Substitutions in a nanobody directed at a bacterial polyketide cyclase

Target, a bacterial polyketide cyclase: MCVSGRRRASWSRQRRHRRQRRQRRHRRDASARPPTEGRDPPMTDNRAAFEHFVELFYTRKRVAEAFDYLVADNYRQHNPNIPDGPAAAVEALTPKFDGSPDATFSAERILVDGDLAMVHVRASRPGAADAAVADIYRFEDGRIVEHWDVLQPVPGTSVHDHPMF

Starting nanobody, numbered sequentially along the chain: QVQLVQSGGGLVQAGGSLRLSCAASVRNLRINLMGWYRQAPGKQRELVADIFSSGSTDYADSGKGRFTISRDNAKNTVYLQMNRLKPEDTAVYYCHAFARGDPPYLAWGQGTQVTVSS

The two are predicted to dock like this:
């Protein structure tokens, strides 16, 4: 599919170039990535899988489908408010995501290094200040097996005029 | 490994209809999601429609009301019915699928040209 074979990273680099790009909200669009490095990896590299997980989970708020796609049964959770296992996470998160039509979760940055992946998220929910979230995931054998997060409310004031994102 | 084979497409007059098909060749894999993206010359690839194994769907605004995605789970085949086609729908249409396997797979079809003449 990829024009020139360089699409794997373009999704995150192409956001918010202009007004026109807002009209293409679906192009925040996960872009397929070209194969890399020439070794014989698992059928999906971690970055490609993670970018699609981010699209399903954060952008489309399809919690159950995202977890069914990529999250392993032995999922270990380090958020003190969510139990271990994908079923518990889906139960806890679905009301906040799919069950909240006005909530949005914008993936601002994606980093993948070996078996670790991170997404930097602006979360906006009714009745709460926006939050800056770093969601960190560990892969094992092509699946997400572990999660940590850091969360900070977006303050109403700043000592400068550039955004937190 | 999932392999996707597309059929359909071609040239049609504005206002006309086309039906795209995409069949997945799979063994021992559940296909969680199937659907289409499209890419017009000089534009980024964009979602057209997705359908999940549950039957739930997502549609891009550009085709909402004109395009219908459907799925035959027994055949692992997805169909895109495109009605009231416009020249702006001219693009290469790529089928895609996600399958939860070990490891999970993301696959793309070879692409099919849809050209809508004005």
């Amino acid at each position: 599919m990829c024009v020139s074979g360089r699409r794997r990273a373009s999704w995150s680099r192409q956001r918010r170039h202009r007004r026109q790009r807002r009209q293409r909200r679906h192009r925040r669009d996960a872009s397929a990535r070209p194969p890399t490095e020439g070794r014989d990896p698992p059928m999906t590299d971690n970055r490609a899988a993670f970018e699609h997980f981010v699209e399903l989970f954060y952008t489309r708020k399809r919690v159950a489908e995202a977890f069914d796609y990529l999250v392993a049964d032995n999922y270990r959770q380090h958020n003190p408010n969510i139990p271990d296992g994908p079923a518990a996470a889906v139960e806890a998160l679905t009301p906040k995501f799919d069950g909240s039509p006005d909530a949005t979760f914008s993936a601002e940055r994606i980093l993948v290094d070996g078996d670790l992946a991170m997404v930097h998220v602006r979360a906006s929910r009714p009745g709460a200040a926006d939050a800056a979230v770093a969601d960190i995931y560990r892969f094992e054998d092509g699946r997400i097996v572990e999660h940590w997060d850091v969360l900070q409310p977006v303050p109403g004031t700043s000592v400068h005029d550039h955004p937190m994102f | 490994q999932v392999q996707l084979v597309q059929s359909g497409g071609g040239l049609v007059q504005a206002g006309g209809s086309l039906r795209l098909s995409c069949a997945a060749s799979v063994r021992n894999l559940r296909i969680n999601l199937m659907g289409w993206y499209r890419q017009a010359p000089g534009k980024q690839r964009e979602l057209v429609a997705d359908i999940f194994s549950s039957g739930s769907t997502d549609y891009a605004d550009s085709g909402k009301g004109r395009f219908t995605i459907s799925r035959d789970n027994a055949k692992n085949t997805v169909y895109l019915q495109m009605n009231r086609l416009k020249p702006e729908d001219t693009a290469v249409y790529y089928c895609h699928a996600f399958a939860r396997g070990d490891p999970p797979y993301l696959a793309w079809g070879q692409g099919t040209q849809v050209t809508v003449s004005s």

All structures and effects described here are computed predictions, and no binding was measured.

(1) Asp58Lys is predicted to destabilize the complex severely. In the starting design, which is the first incumbent, Asp58 of CDR2 forms salt bridges with target Arg60 and Arg62. The mutant cannot be placed reliably, probably because lysine brings a positive charge up to both arginines.

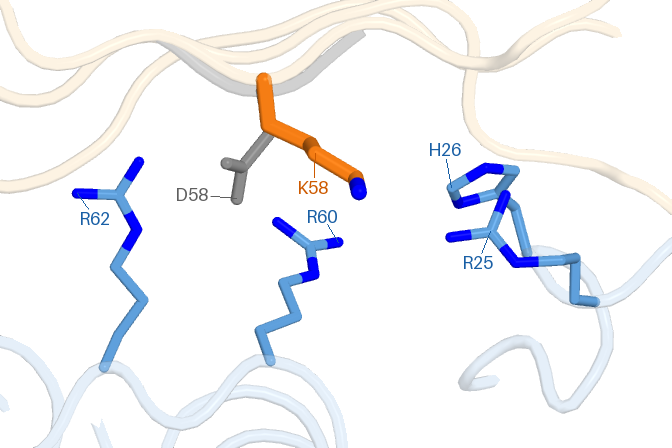
Asp58Lys overlaid on the earlier pose near target Arg60 and Arg62, with the old side chain gray, the new one orange and target residues blue. Throughout, dashed lines are the polar contacts of just the one model drawn; the description keeps to bonds found in a majority of the models.

(2) Ser56Gln is also predicted to destabilize the complex. Ser56 of CDR2 hydrogen-bonds to target Arg62, whereas the mutant has no dependable binding mode. Glutamine can form hydrogen bonds too, so its greater length may be the difficulty.

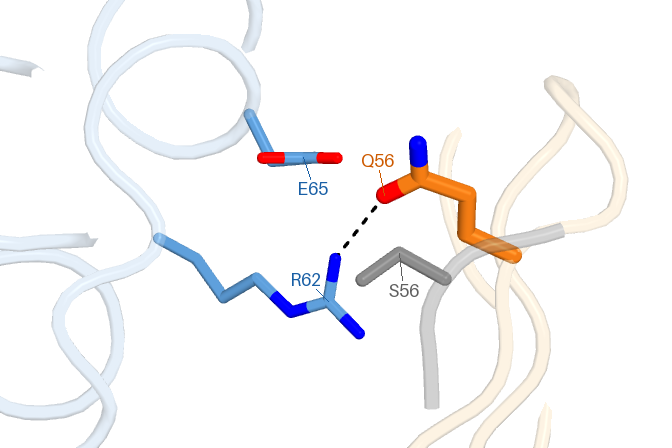
Ser56Gln with target Arg62 and Glu65.

(3) Phe98Tyr leaves predicted stability essentially unchanged. Both rings at this CDR3 position rest against target His52 and Tyr69. The tyrosine hydroxyl adds a hydrogen bond to His52 without evident benefit, and the incumbent keeps phenylalanine.

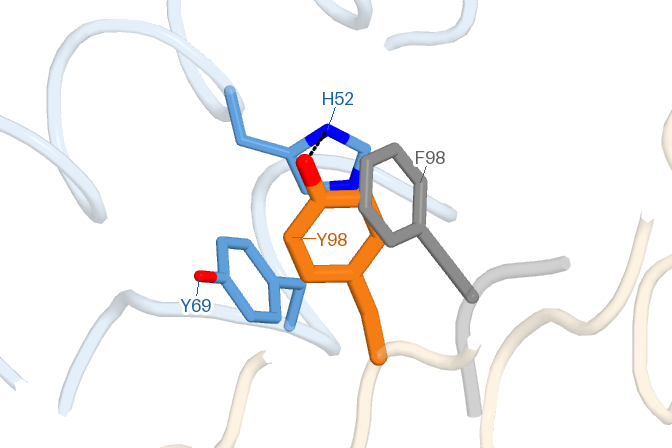
Phe98Tyr with target His52 and Tyr69.

(4) With Phe52Leu, the prediction is a less stable complex. Phe52 of CDR2 lies against target Leu56, Arg62 and Glu65, and the mutant's placement is uncertain. Leucine is still hydrophobic, which suggests that the size and flat shape of the phenyl ring matter.

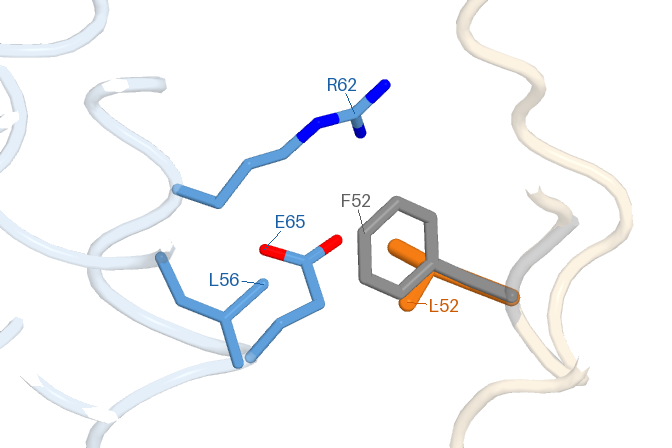
Phe52Leu overlaid on the earlier pose, with target Leu56, Arg62 and Glu65.

(5) A large predicted destabilization follows Asp50Gly. Glycine removes the CDR2 carboxylate that pairs with target Arg60, and no credible arrangement emerges. Asp58 alone appears insufficient to secure this arginine.

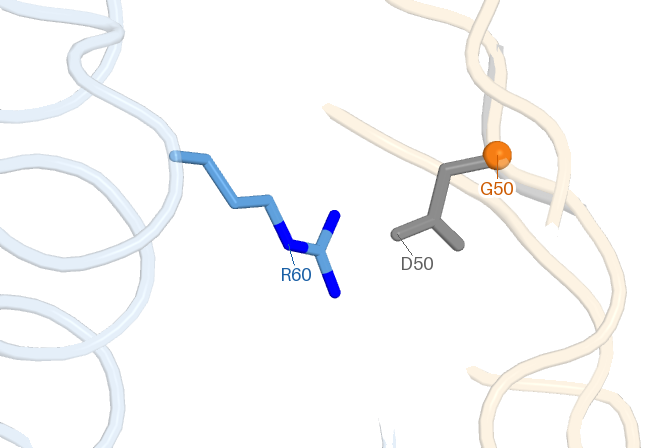
Asp50Gly overlaid on the earlier pose, with target Arg60.

(6) Arg100Pro+Gly101Val+Asp102Asn is predicted to destabilize the complex strongly. In the incumbent's CDR3, Arg100 hydrogen-bonds to the backbone of target Asp68 and Val71 and lies against Asp68 and Arg143, despite sharing the latter's charge. The Gly101 backbone bonds to target Arg143, while Asp102 only grazes Asp141 and Arg143. The mutant yields no reliable structure. Proline lacks arginine's hydrogen-bond donors, and both proline and valine restrict the loop, but this mutant cannot separate the causes.

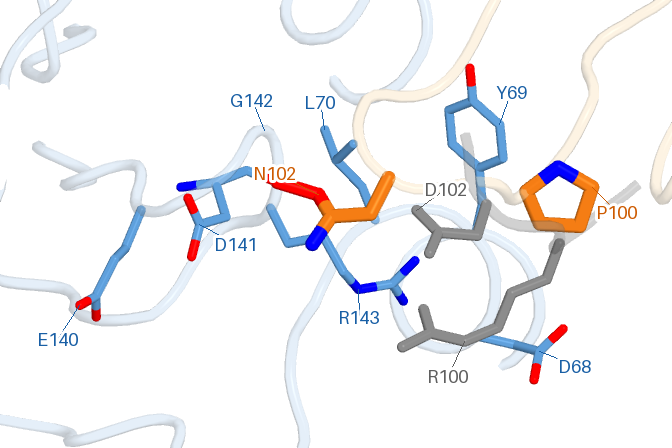
Arg100Pro and Asp102Asn near target Asp68, Tyr69, Leu70, Asp141 and Arg143.

(7) Asp102Asn alone is predicted to stabilize the complex, and this mutant becomes the incumbent. The binder shifts, and Asn102 retains only a light touch on target Arg143. Removing a negative charge near target Asp141 may help, although such faint contacts explain little. The loss in mutant 6 now points to the substitutions at 100 and 101.

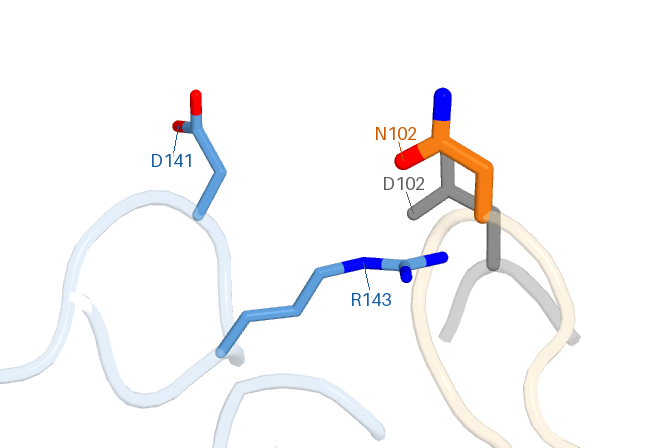
Asp102Asn with target Asp141 and Arg143.

(8) Asn32Leu+Asn102Asp+Leu106Thr lowers the predicted stability of the complex. Position 32 in CDR1 trades a hydrogen bond to target Asp68 for packing on Tyr69. Position 106 in CDR3 leaves target Pro41 to rest on and hydrogen-bond to His52, and Asp102 still just brushes Arg143. Binder Arg100 gains a salt bridge with target Asp68 but loses Val71 and its packing on Arg143. Undoing the favorable substitution at 102 plausibly contributes, though none of the three is isolated here.

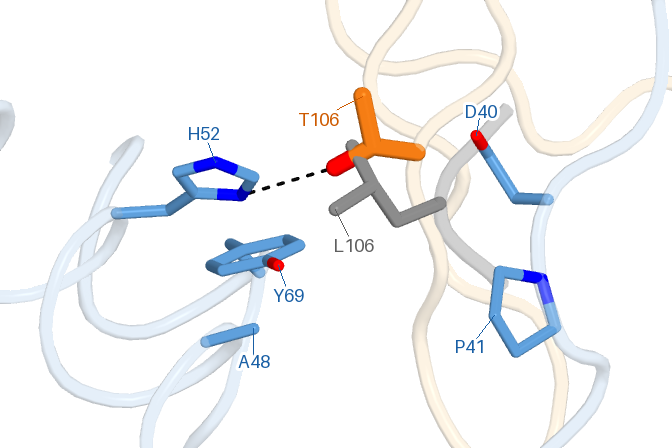
Leu106Thr with target Asp40, Pro41, Ala48, His52 and Tyr69.

(9) Ser56Asp+Phe98Gln+Pro104Ile is predicted to destabilize the complex. Asp56 turns the hydrogen bond with target Arg62 into a salt bridge, but sits near the negative Glu65. Gln98 keeps target Tyr69 and loses His52. In CDR3, Pro104 lies against target Leu70, Gly142 and Arg143, whereas Ile104 rests on Thr44. Binder Arg100 again gains a salt bridge to target Asp68 and loses its bond to Val71. The new charge pairs apparently do not offset the losses, whose individual weights are unknown.

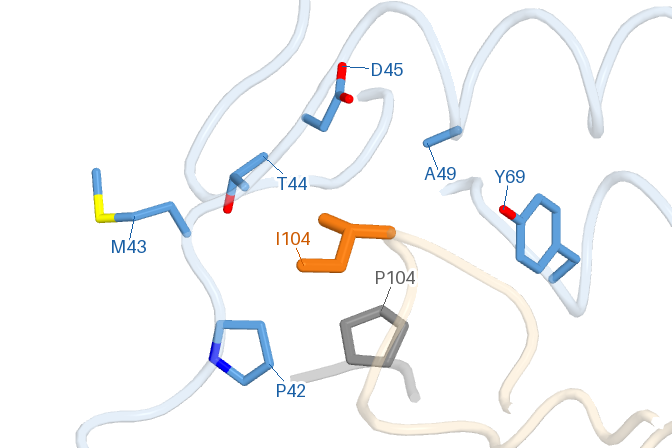
Pro104Ile, with the old binder overlaid on the new pose, near target Met43, Thr44 and Tyr69.

(10) For Tyr105Lys, the predicted effect is destabilizing. Tyr105 of CDR3 leans on target Met43, while lysine makes no lasting contact. A ring probably suits the nonpolar methionine better than a flexible, charged chain does.

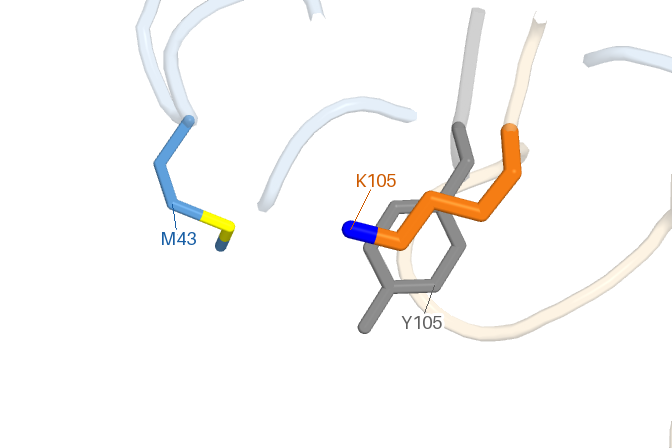
Tyr105Lys with target Met43.

(11) Pro104Ile on its own is predicted to destabilize the complex. Isoleucine keeps target Leu70 and adds Tyr69, but gives up Gly142 and Arg143 as the binder moves. In this background, the new packing may not repay the loss of proline's contacts or rigidity.

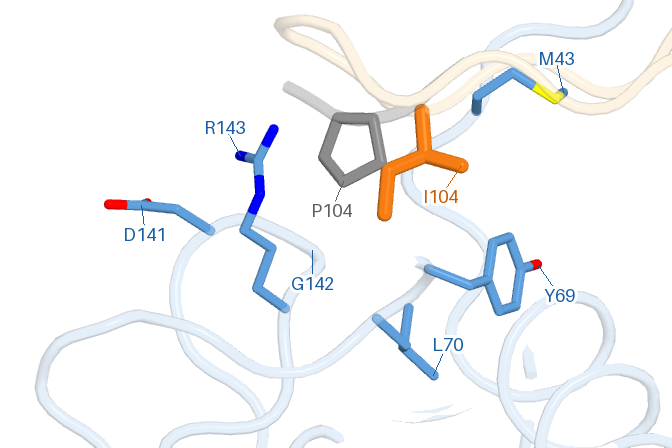
Pro104Ile with target Tyr69, Leu70, Gly142 and Arg143.

(12) His96Met causes a large drop in predicted stability. His96, at the base of CDR3, has no persistent contact with the target, yet the mutant cannot be positioned with confidence. The contacts do not explain this; the histidine may support the loop's conformation.

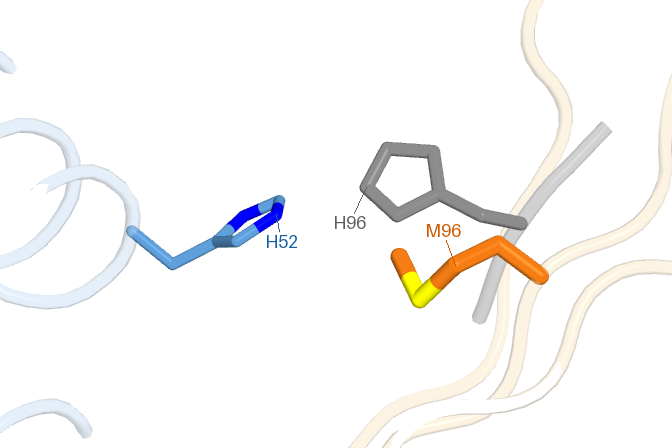
His96Met with target His52.

(13) Phe52Trp+Asp58Glu+Arg100His is predicted to destabilize the complex greatly, and no trustworthy arrangement is found. Tryptophan enlarges the ring that lies on target Leu56, Arg62 and Glu65. Glutamate lengthens the acid that pairs with target Arg60 and Arg62, and histidine shortens the reach toward the Asp68 and Val71 backbone. Each looks conservative, but any of them could spoil a close geometric fit.

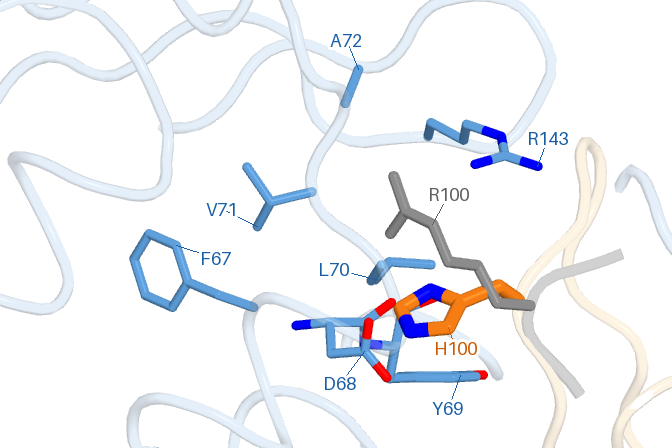
Arg100His overlaid on the earlier pose, near target Asp68, Val71 and Arg143.

(14) The complex is predicted to be much less stable with Asp58Tyr+Phe98Thr+Pro103Trp, whose binding mode is unresolved. The mutant removes the acid facing target Arg60 and Arg62 and the ring lying on His52 and Tyr69. It also adds bulk in CDR3 where Pro103 only skims target Met43 and Asp141. The lost salt bridges are a likely factor, given mutant 1, but are not tested separately.

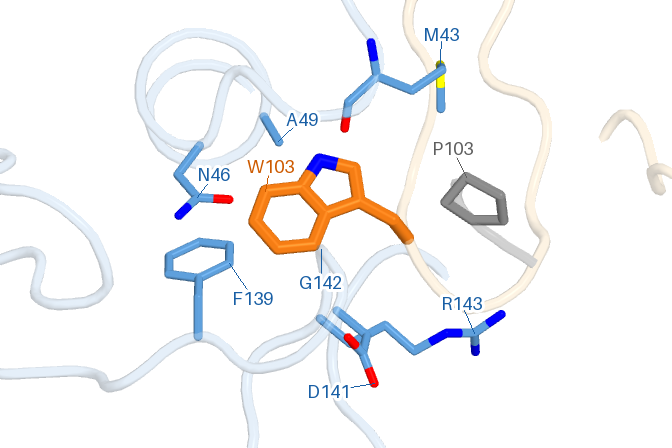
Pro103Trp overlaid on the earlier pose, near target Met43, Asp141, Gly142 and Arg143.

(15) Asn32Val+Pro104Ile+Leu106Glu is predicted to stabilize the complex markedly and, added to Asp102Asn, gives the new incumbent. Val32 exchanges the hydrogen bond to target Asp68 for packing on Tyr69. Ile104 lies against target Tyr69 and Leu70 and forms a backbone-to-backbone hydrogen bond with Thr44, plausibly using the amide hydrogen that proline lacks. Glu106 only brushes target Pro41 and Thr44, where leucine packed on Pro41. In CDR2, Ser53 gains a hydrogen bond to target Asp68, Ser54 gains one to Glu65, and Ser56 switches from Arg62 to Glu65. Since Pro104Ile alone is unfavorable, the gain requires at least one of its partners, but cannot be assigned to a single substitution.

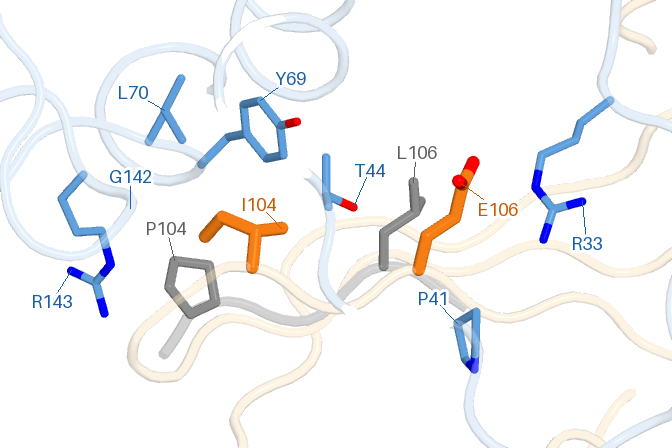
Pro104Ile and Leu106Glu with target Pro41, Thr44, Tyr69 and Leu70.

(16) Pro103Gly is predicted to stabilize the complex further and is retained. Pro103 rests on target Met43 in the incumbent, whereas glycine only grazes Met43, Asp141, Gly142 and Arg143. The binder shifts: the Asn102 backbone bonds to target Arg143, and framework Val2 meets target Pro41, while framework Tyr94 leaves target Pro35. Glycine's flexibility may let the neighboring residues settle more favorably.

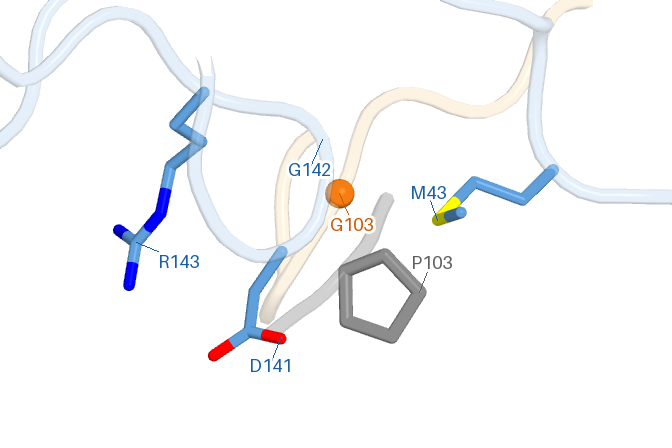
Pro103Gly with target Met43, Asp141, Gly142 and Arg143.

The best design is mutant 16, which carries Asn32Val+Asp102Asn+Pro103Gly+Pro104Ile+Leu106Glu. Its complex is predicted to be far more stable than the starting one, and its interface is modelled with confidence.

Final nanobody: QVQLVQSGGGLVQAGGSLRLSCAASVRNLRIVLMGWYRQAPGKQRELVADIFSSGSTDYADSGKGRFTISRDNAKNTVYLQMNRLKPEDTAVYYCHAFARGNGIYEAWGQGTQVTVSS

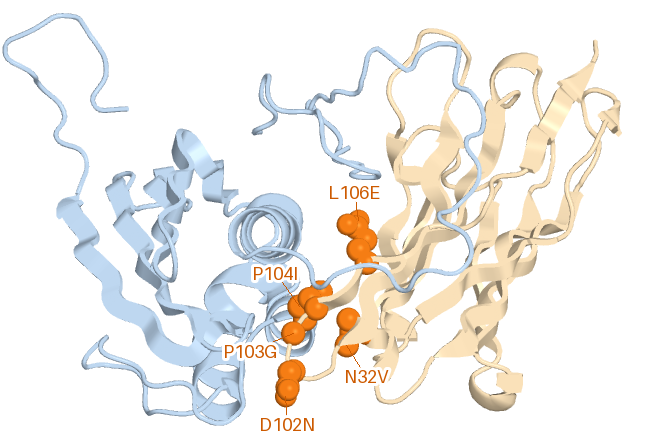
The final complex, with the target pale blue, the binder pale orange and the side chains that differ from the start as orange spheres.

Against this target, the predictions favor aspartates at binder positions 50 and 58 to meet target Arg60 and Arg62, with Phe52 lying across Leu56, Arg62 and Glu65. The target's acidic Glu65 and Asp68 are served by binder serines 53, 54 and 56 and by a salt bridge from Arg30 to Asp68. Target His52 and Tyr69 suit phenylalanine or tyrosine at binder position 98, with Val32 and Ile104 adding nonpolar cover on Tyr69, a pair favored only as tested together with Glu106. The rest of CDR3 is best with Arg100 reaching the target backbone at Asp68 and Val71, a neutral Asn102 and a flexible Gly103 near target Asp141 to Arg143, and Tyr105 on target Pro42 and Met43.

The predictions disfavor removing or reversing the CDR2 negative charges, shrinking Phe52, lengthening Ser56, placing lysine at 105 and replacing His96 with methionine. Mutants that replace Arg100 also fare poorly, though it is never changed alone. An added hydrogen bond or salt bridge does not by itself ensure a predicted gain, and a substitution that is unfavorable alone can still belong to a favorable combination.